# Reading a minibinder interface on an ArnR1-like winged helix protein

The starting design is an 80-residue minibinder that lays two helices and an N-terminal loop against an ArnR1-like winged helix-turn-helix domain-containing protein from candidate division MSBL1.

Target: MKLNEDRWDILSDILEPIYENESCNFSKLEKEMNLPTQKLKKYIAFLSGERYLDTENENGKKQVTITGRGRVLFRIVNLREKPEKESEVLAEK

Starting binder: SEEERWESAADFMEEMKEAFEAKGEKAEKYSIEVLEELIDIFETAIELYKEAGGDTESLIETLEKVRDKLKEVLERKRAQ

Modelled complex:
């Protein structure tokens, strides 16, 4: 399936592992994301500046934690254009 | 610019408003259970954005509009 370049898909991809685990270290995000490290850093910094995430930097390790705003954002975005059951949507169409 | 798809908080807010409005436009497609969940999410978001302050008034207005639309659809479905 061809994916449109969509910052909402990128947003969902970044938030998902953090949402599922409440927090996630940056190294894990790097391995799971298909983004250059600098671009991922800019996304995380932006989301943190908008209070969707909190970051902690302990001994050179960056831990990223999701906030209440972040959890709400993820839940809305996750339901935005992609029903919870994509196969079910395709079957209905 | 290219390194940051959202060049500003304002751009991000506009994108969010569009995503939220899409939920309202699709309200008739959702089950009662999904509508209840969406309404809870939207009401929680409204509360959080109001608490945080900042330049989020139009985003809050969009959330409130969509929340009201979802509630209208939910009430109609419950009456069936």
């Amino acid at each position: 399936m061809k994916l449109n370049e969509d910052r909402w898909d990128i947003l969902s991809d970044i938030l998902e592992p953090i949402y599922e685990n409440e927090s996630c270290n940056f190294s894990k995000l790097e391995k799971e994301m298909n983004l250059p490290t600098q671009k991922l850093k800019k996304y995380i910094a932006f989301l943190s500046g908008e209070r969707y995430l909190d970051t902690e930097n302990e001994n050179g390790k960056k831990q990223v934690t999701i906030t209440g705003r972040g959890r709400v954002l993820f839940r809305i975005v996750n339901l935005r254009e992609k029903p919870e059951k994509e196969s079910e949507v395709l079957a209905e169409k | 610019s290219e390194e940051e798809r959202w060049e500003s908080a304002a751009d991000f807010m506009e994108e969010m408003k569009e995503a939220f409005e899409a939920k309202g436009e699709k309200a008739e497609k959702y089950s009662i259970e999904v509508l209840e969940e969406l309404i809870d999410i939207f009401e929680t978001a409204i509360e959080l954005y109001k608490e945080a302050g900042g330049d989020t008034e139009s985003l809050i207005e969009t959330l409130e509009k969509v929340r009201d639309k979802l509630k209208e659809v939910l009430e109609r479905k419950r009456a069936q």

The binder's loop rests W6 against target R7, L11, Y43 and F46. Its first helix brings F12 and M16 up to target W8 and Y52, while its second runs along the target from G68 to L79.

All structures and outcomes here come from computational predictions of the interface, not from measurements. Each variant is built on and compared with the reference, meaning the best design so far.

## 1. E15I/K23Y/A45R

This combination is a predicted loss. Binder E15 had formed a salt bridge with target R7, K23 had hydrogen-bonded to the target's L79 backbone, and A45 had grazed target V72 and I76. The variant cannot be placed reliably, so lost polar pairing and crowding by arginine are only possible explanations.

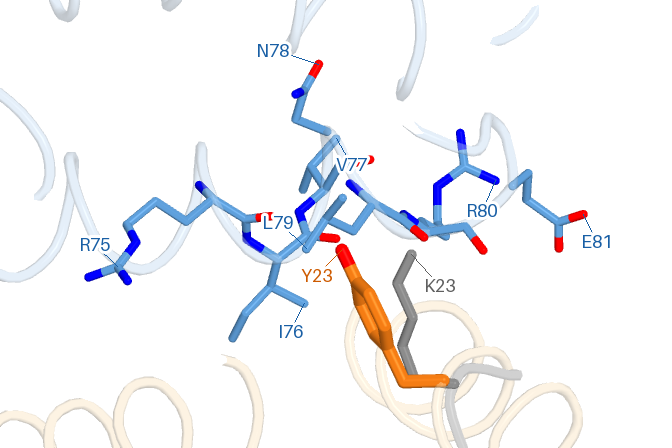
K23Y overlaid on the reference pose near target L79 and R80, with the old side chain gray, the new one orange and target residues blue. The close-ups each come from a single predicted structure, whose polar contacts are dashed; the discussion ignores those that don't recur across predictions.

## 2. A9M/F12R/L38F

Affinity is expected to fall, and the binding mode becomes uncertain. Binder F12 had nestled among target W8, L11, F46, Y52 and L73, an unlikely home for a charge. Enlarging binder A9 beside target F46, or binder L38 against target L79, could also contribute.

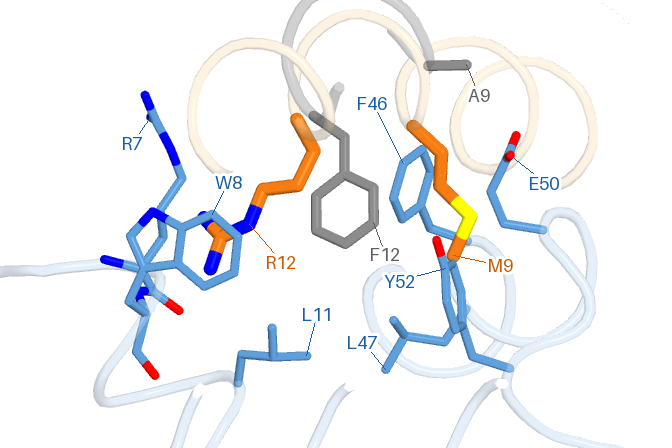
F12R and A9M overlaid on the reference pose, with target W8, F46, E50 and Y52.

## 3. S8W/M16W/I41W

The three tryptophans are predicted to be damaging. Binder S8 had lain near target F46, M16 against target W8 and Y52, and I41 against target R75 and I76. The rings may be too bulky, but no dependable placement emerges to show it.

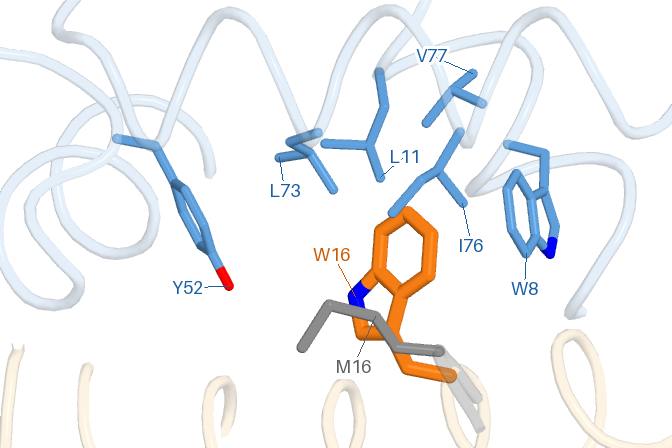
M16W beside target W8, Y52 and L73.

## 4. F20Y/A52Y

This pair is expected to reduce affinity. It adds a hydroxyl where binder F20 met the nonpolar target I76, and a large ring where binder A52 skimmed target R51 and R69. With the docking unresolved, neither can be singled out.

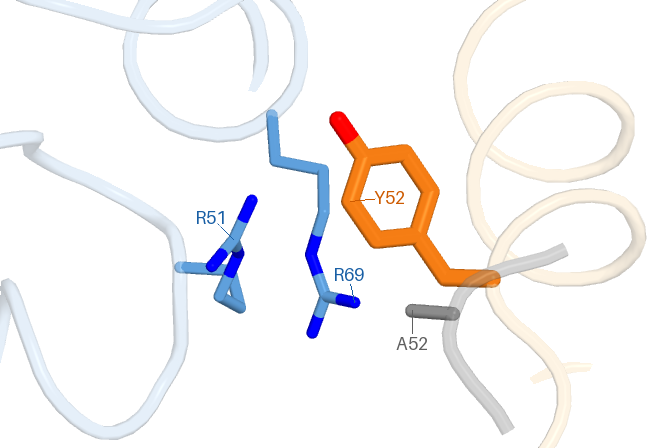
A52Y beside target R51 and R69.

## 5. E15K

The charge reversal gives a predicted loss and no settled pose. Binder E15 had paired with target R7, so lysine plausibly turns an attraction into a repulsion. The starting design remains the reference.

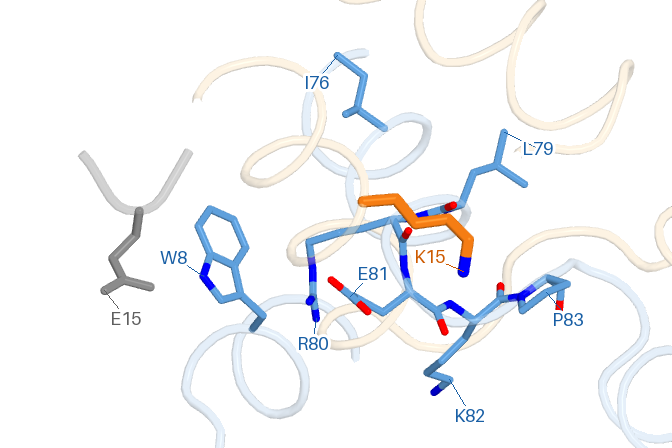
E15K overlaid on the reference pose, with target W8, I76 and R80.

## 6. A19K

The result is a large predicted gain, and A19K is carried forward. Alanine scarcely reached target W8, whereas lysine lies against it, perhaps using its long hydrocarbon stem to cover the ring. Binder K23 meanwhile loses its hydrogen bond to the target's L79 backbone. These contacts hardly explain the size of the effect.

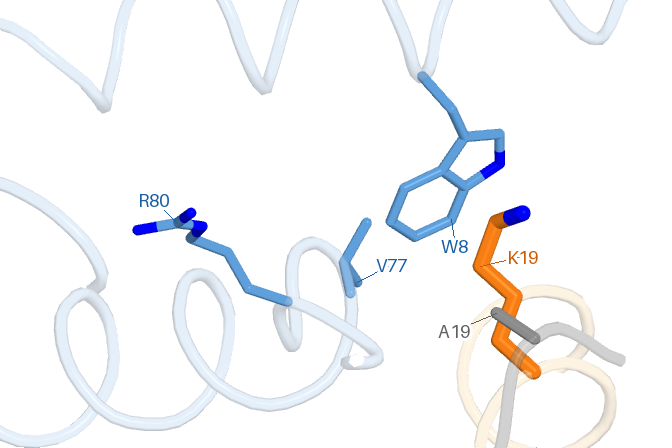
A19K with target W8, V77 and R80.

## 7. E4Y/W6Y/A52E

Together these are predicted to be strongly damaging. Binder Y4 still touches target K39 but forfeits the salt bridge, and Y6 loses tryptophan's contacts with target R7 and Y43. The hydrogen bond from binder E15 to target W8 also disappears. A new salt bridge from binder E52 to target R69 apparently cannot compensate.

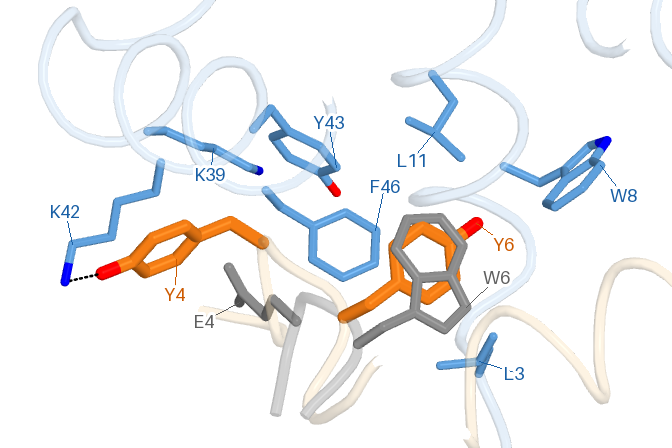
W6Y and E4Y with target W8, K39, Y43 and F46.

## 8. Y49D

Aspartate here is expected to reduce affinity. Binder Y49 had hydrogen-bonded to target Y52 while leaning on target R69. D49 offers only a salt bridge to that arginine, and binder F12 loses touch with target L11 and L73. Tyrosine's reach and ring seem worth more than the charge pair.

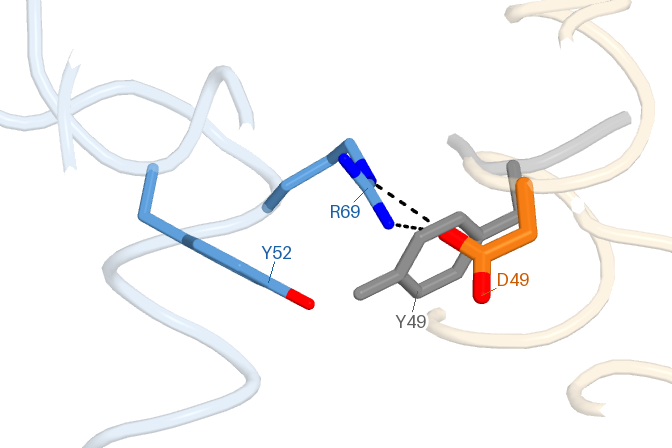
Y49D beside target Y52 and R69.

## 9. F12Y

One added hydroxyl brings a large predicted loss, leaving no trustworthy pose. The target pocket of W8, L11, F46, Y52 and L73 probably lacks either the room or a suitably placed hydrogen-bond partner for it.

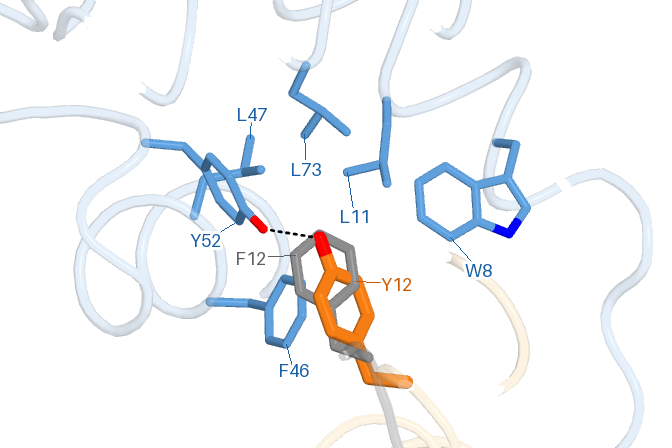
F12Y among target W8, L11, F46, Y52 and L73.

## 10. W6F/F12L/M16L

Predicted affinity drops sharply. All three original binder residues touched target W8, and the variant finds no convincing placement. Since the replacements remain hydrophobic, size and shape appear to matter too, though the individual effects cannot be separated.

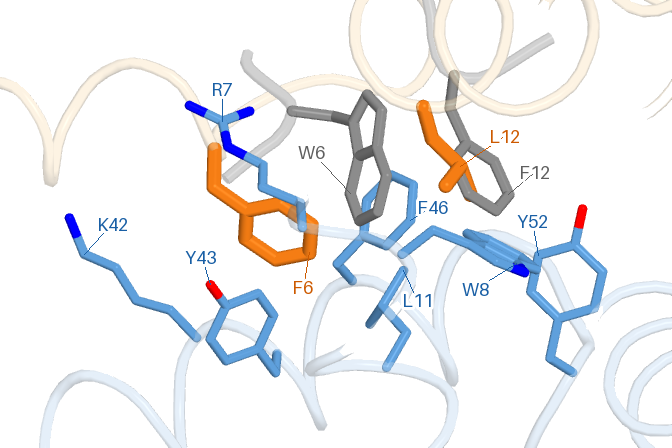
W6F and F12L with target W8, L11, Y43 and F46.

## 11. F12R

On its own, this substitution is predicted to be severely damaging. Its new contacts cannot be assigned, but taking phenylalanine's place between target W8, L11 and F46 would mean stripping water from a charged group, a likely penalty.

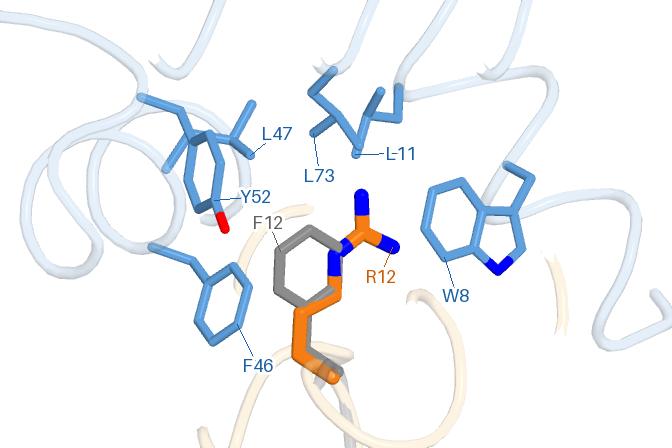
F12R overlaid on the reference pose among target W8, L11, F46 and Y52.

## 12. W6K/E15L/E37T

This variant is a predicted loss. Binder K6 makes no lasting contact where tryptophan had spanned target R7, W8, L11, Y43 and F46. Binder L15 trades polar bonds to target R7 and W8 for packing against target L3, N4 and W8, while binder position 37 lets go of target L79. The binder shifts, possibly because its loop has lost an anchor.

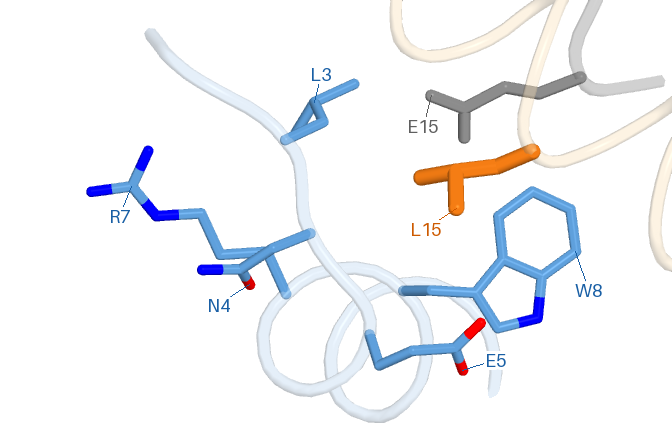
E15L with target L3, N4, R7 and W8.

## 13. F12I/F20G

Removing both rings is expected to reduce affinity greatly. Binder F12 had filled the target's aromatic pocket, and F20 had covered target L73 and I76. No clear pose remains. Lost nonpolar surface is a reasonable explanation, and glycine may also loosen the helix.

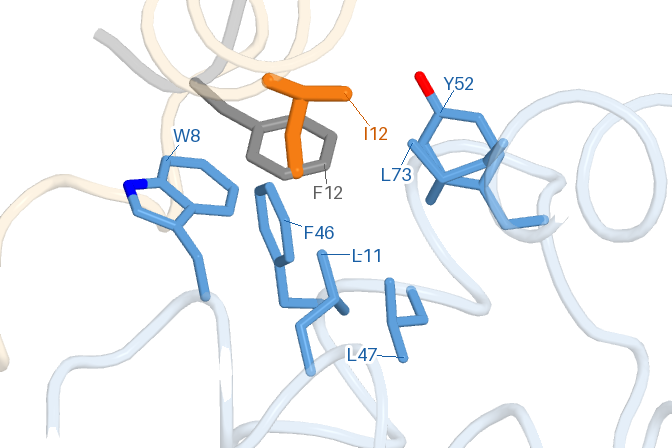
F12I among target W8, F46, Y52 and L73.

## 14. M16Q/V34T

This pair is predicted to be advantageous and joins A19K in the reference. Binder Q16 keeps methionine's contacts with target W8 and L73, and its amide hydrogen-bonds to target Y52. Binder F12 exchanges target L73 for L47. Binder position 34 only brushes target L79 before and after, so glutamine is the likelier contributor, although it is not tested alone.

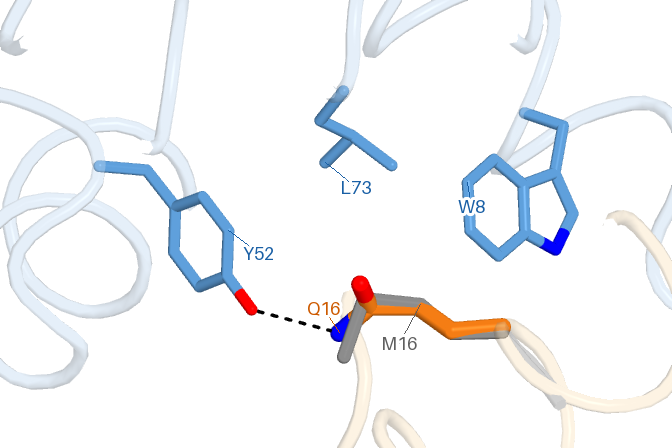
M16Q with target W8, Y52 and L73.

## 15. D11E/I41A/A45S

These substitutions are expected to enhance affinity, and all three are kept. Binder D11 had no stable partner, but the longer E11 reaches target R7 for a salt bridge. Binder A41 still meets target R75 and I76, and S45 still meets target V72. Elsewhere, binder D40 gains a salt bridge to target R75, perhaps given room by alanine, and K19 reaches target L3. No single substitution can take the credit.

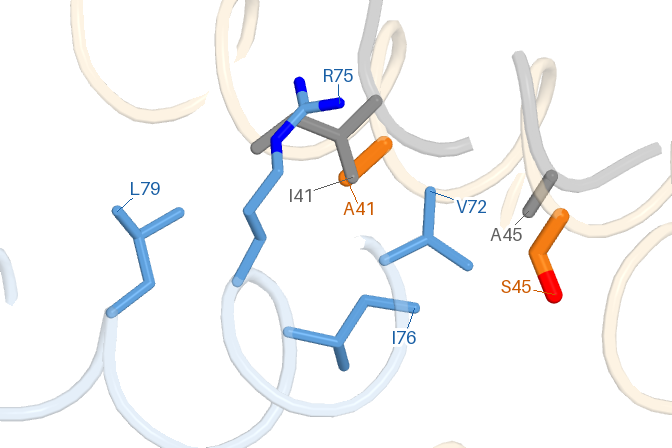
I41A and A45S with target V72, R75 and I76.

## 16. S8R/F12R/A41I

A large predicted loss follows, with no reliable placement. Binder R8 adds charge near target F46, and I41 restores bulk at target R75 and I76. Arginine in the pocket of binder F12 could suffice to explain the outcome, given variant 11.

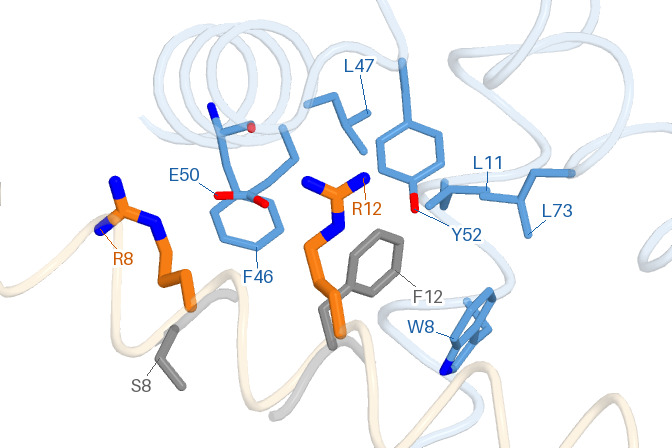
F12R and S8R overlaid on the reference pose, with target W8, F46 and E50.

## 17. W6F/F12R/K19A

This set is predicted to be highly damaging and is not kept. The binder shifts, and its R12 pairs with target E50, retaining only F46 from the old pocket. Binder F6 loses target W8 and L11. Binder A19 still touches target W8 but gives up target L3 and a salt bridge to target E5. The new charge pair seems a poor exchange for so much packing.

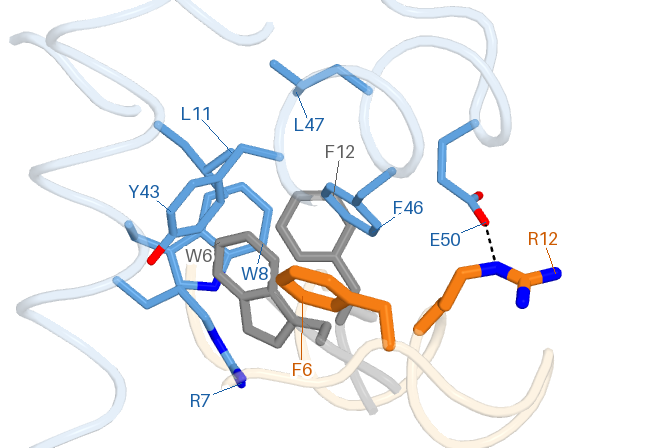
W6F and F12R with target R7, Y43, F46 and E50.

## What this target wants from a binder

The best design is variant 15, which carries D11E/M16Q/A19K/V34T/I41A/A45S and shows a large predicted gain over the start.

Final binder: SEEERWESAAEFMEEQKEKFEAKGEKAEKYSIETLEELIDAFETSIELYKEAGGDTESLIETLEKVRDKLKEVLERKRAQ

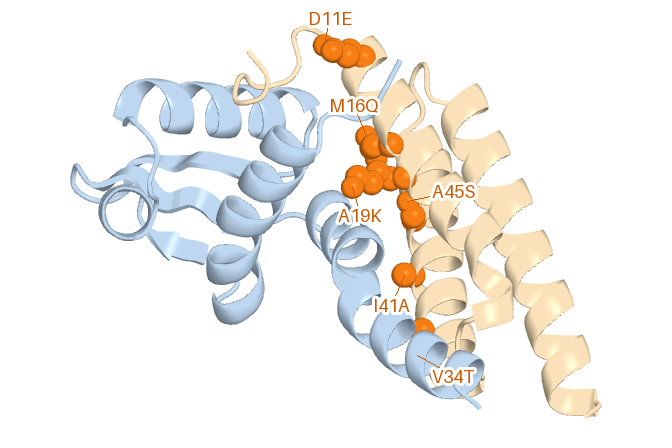
The final complex, with the target pale blue, the binder pale orange and side chains that differ from the start as orange spheres.

The predictions favor an aromatic center against target W8, L11 and F46. Phenylalanine at binder position 12 has the clearest support, since even tyrosine brings a large predicted loss. Binder W6 also looks preferable, as does F20 over target L73 and I76, although both are changed only in combinations.

Around that center, they favor long binder side chains that combine packing with polar bonds: K19 at target W8 and E5, E15 at target R7 and W8, and Q16 and Y49 at target Y52. Binder E11 and D40 complement target R7 and R75, while small residues at binder positions 41 and 45 are accommodated along target V72, R75 and I76.

They disfavor charge or added polarity at binder position 12, a positive charge at 15, and adding several bulky residues at once. They also discourage giving up aromatic packing to gain a salt bridge.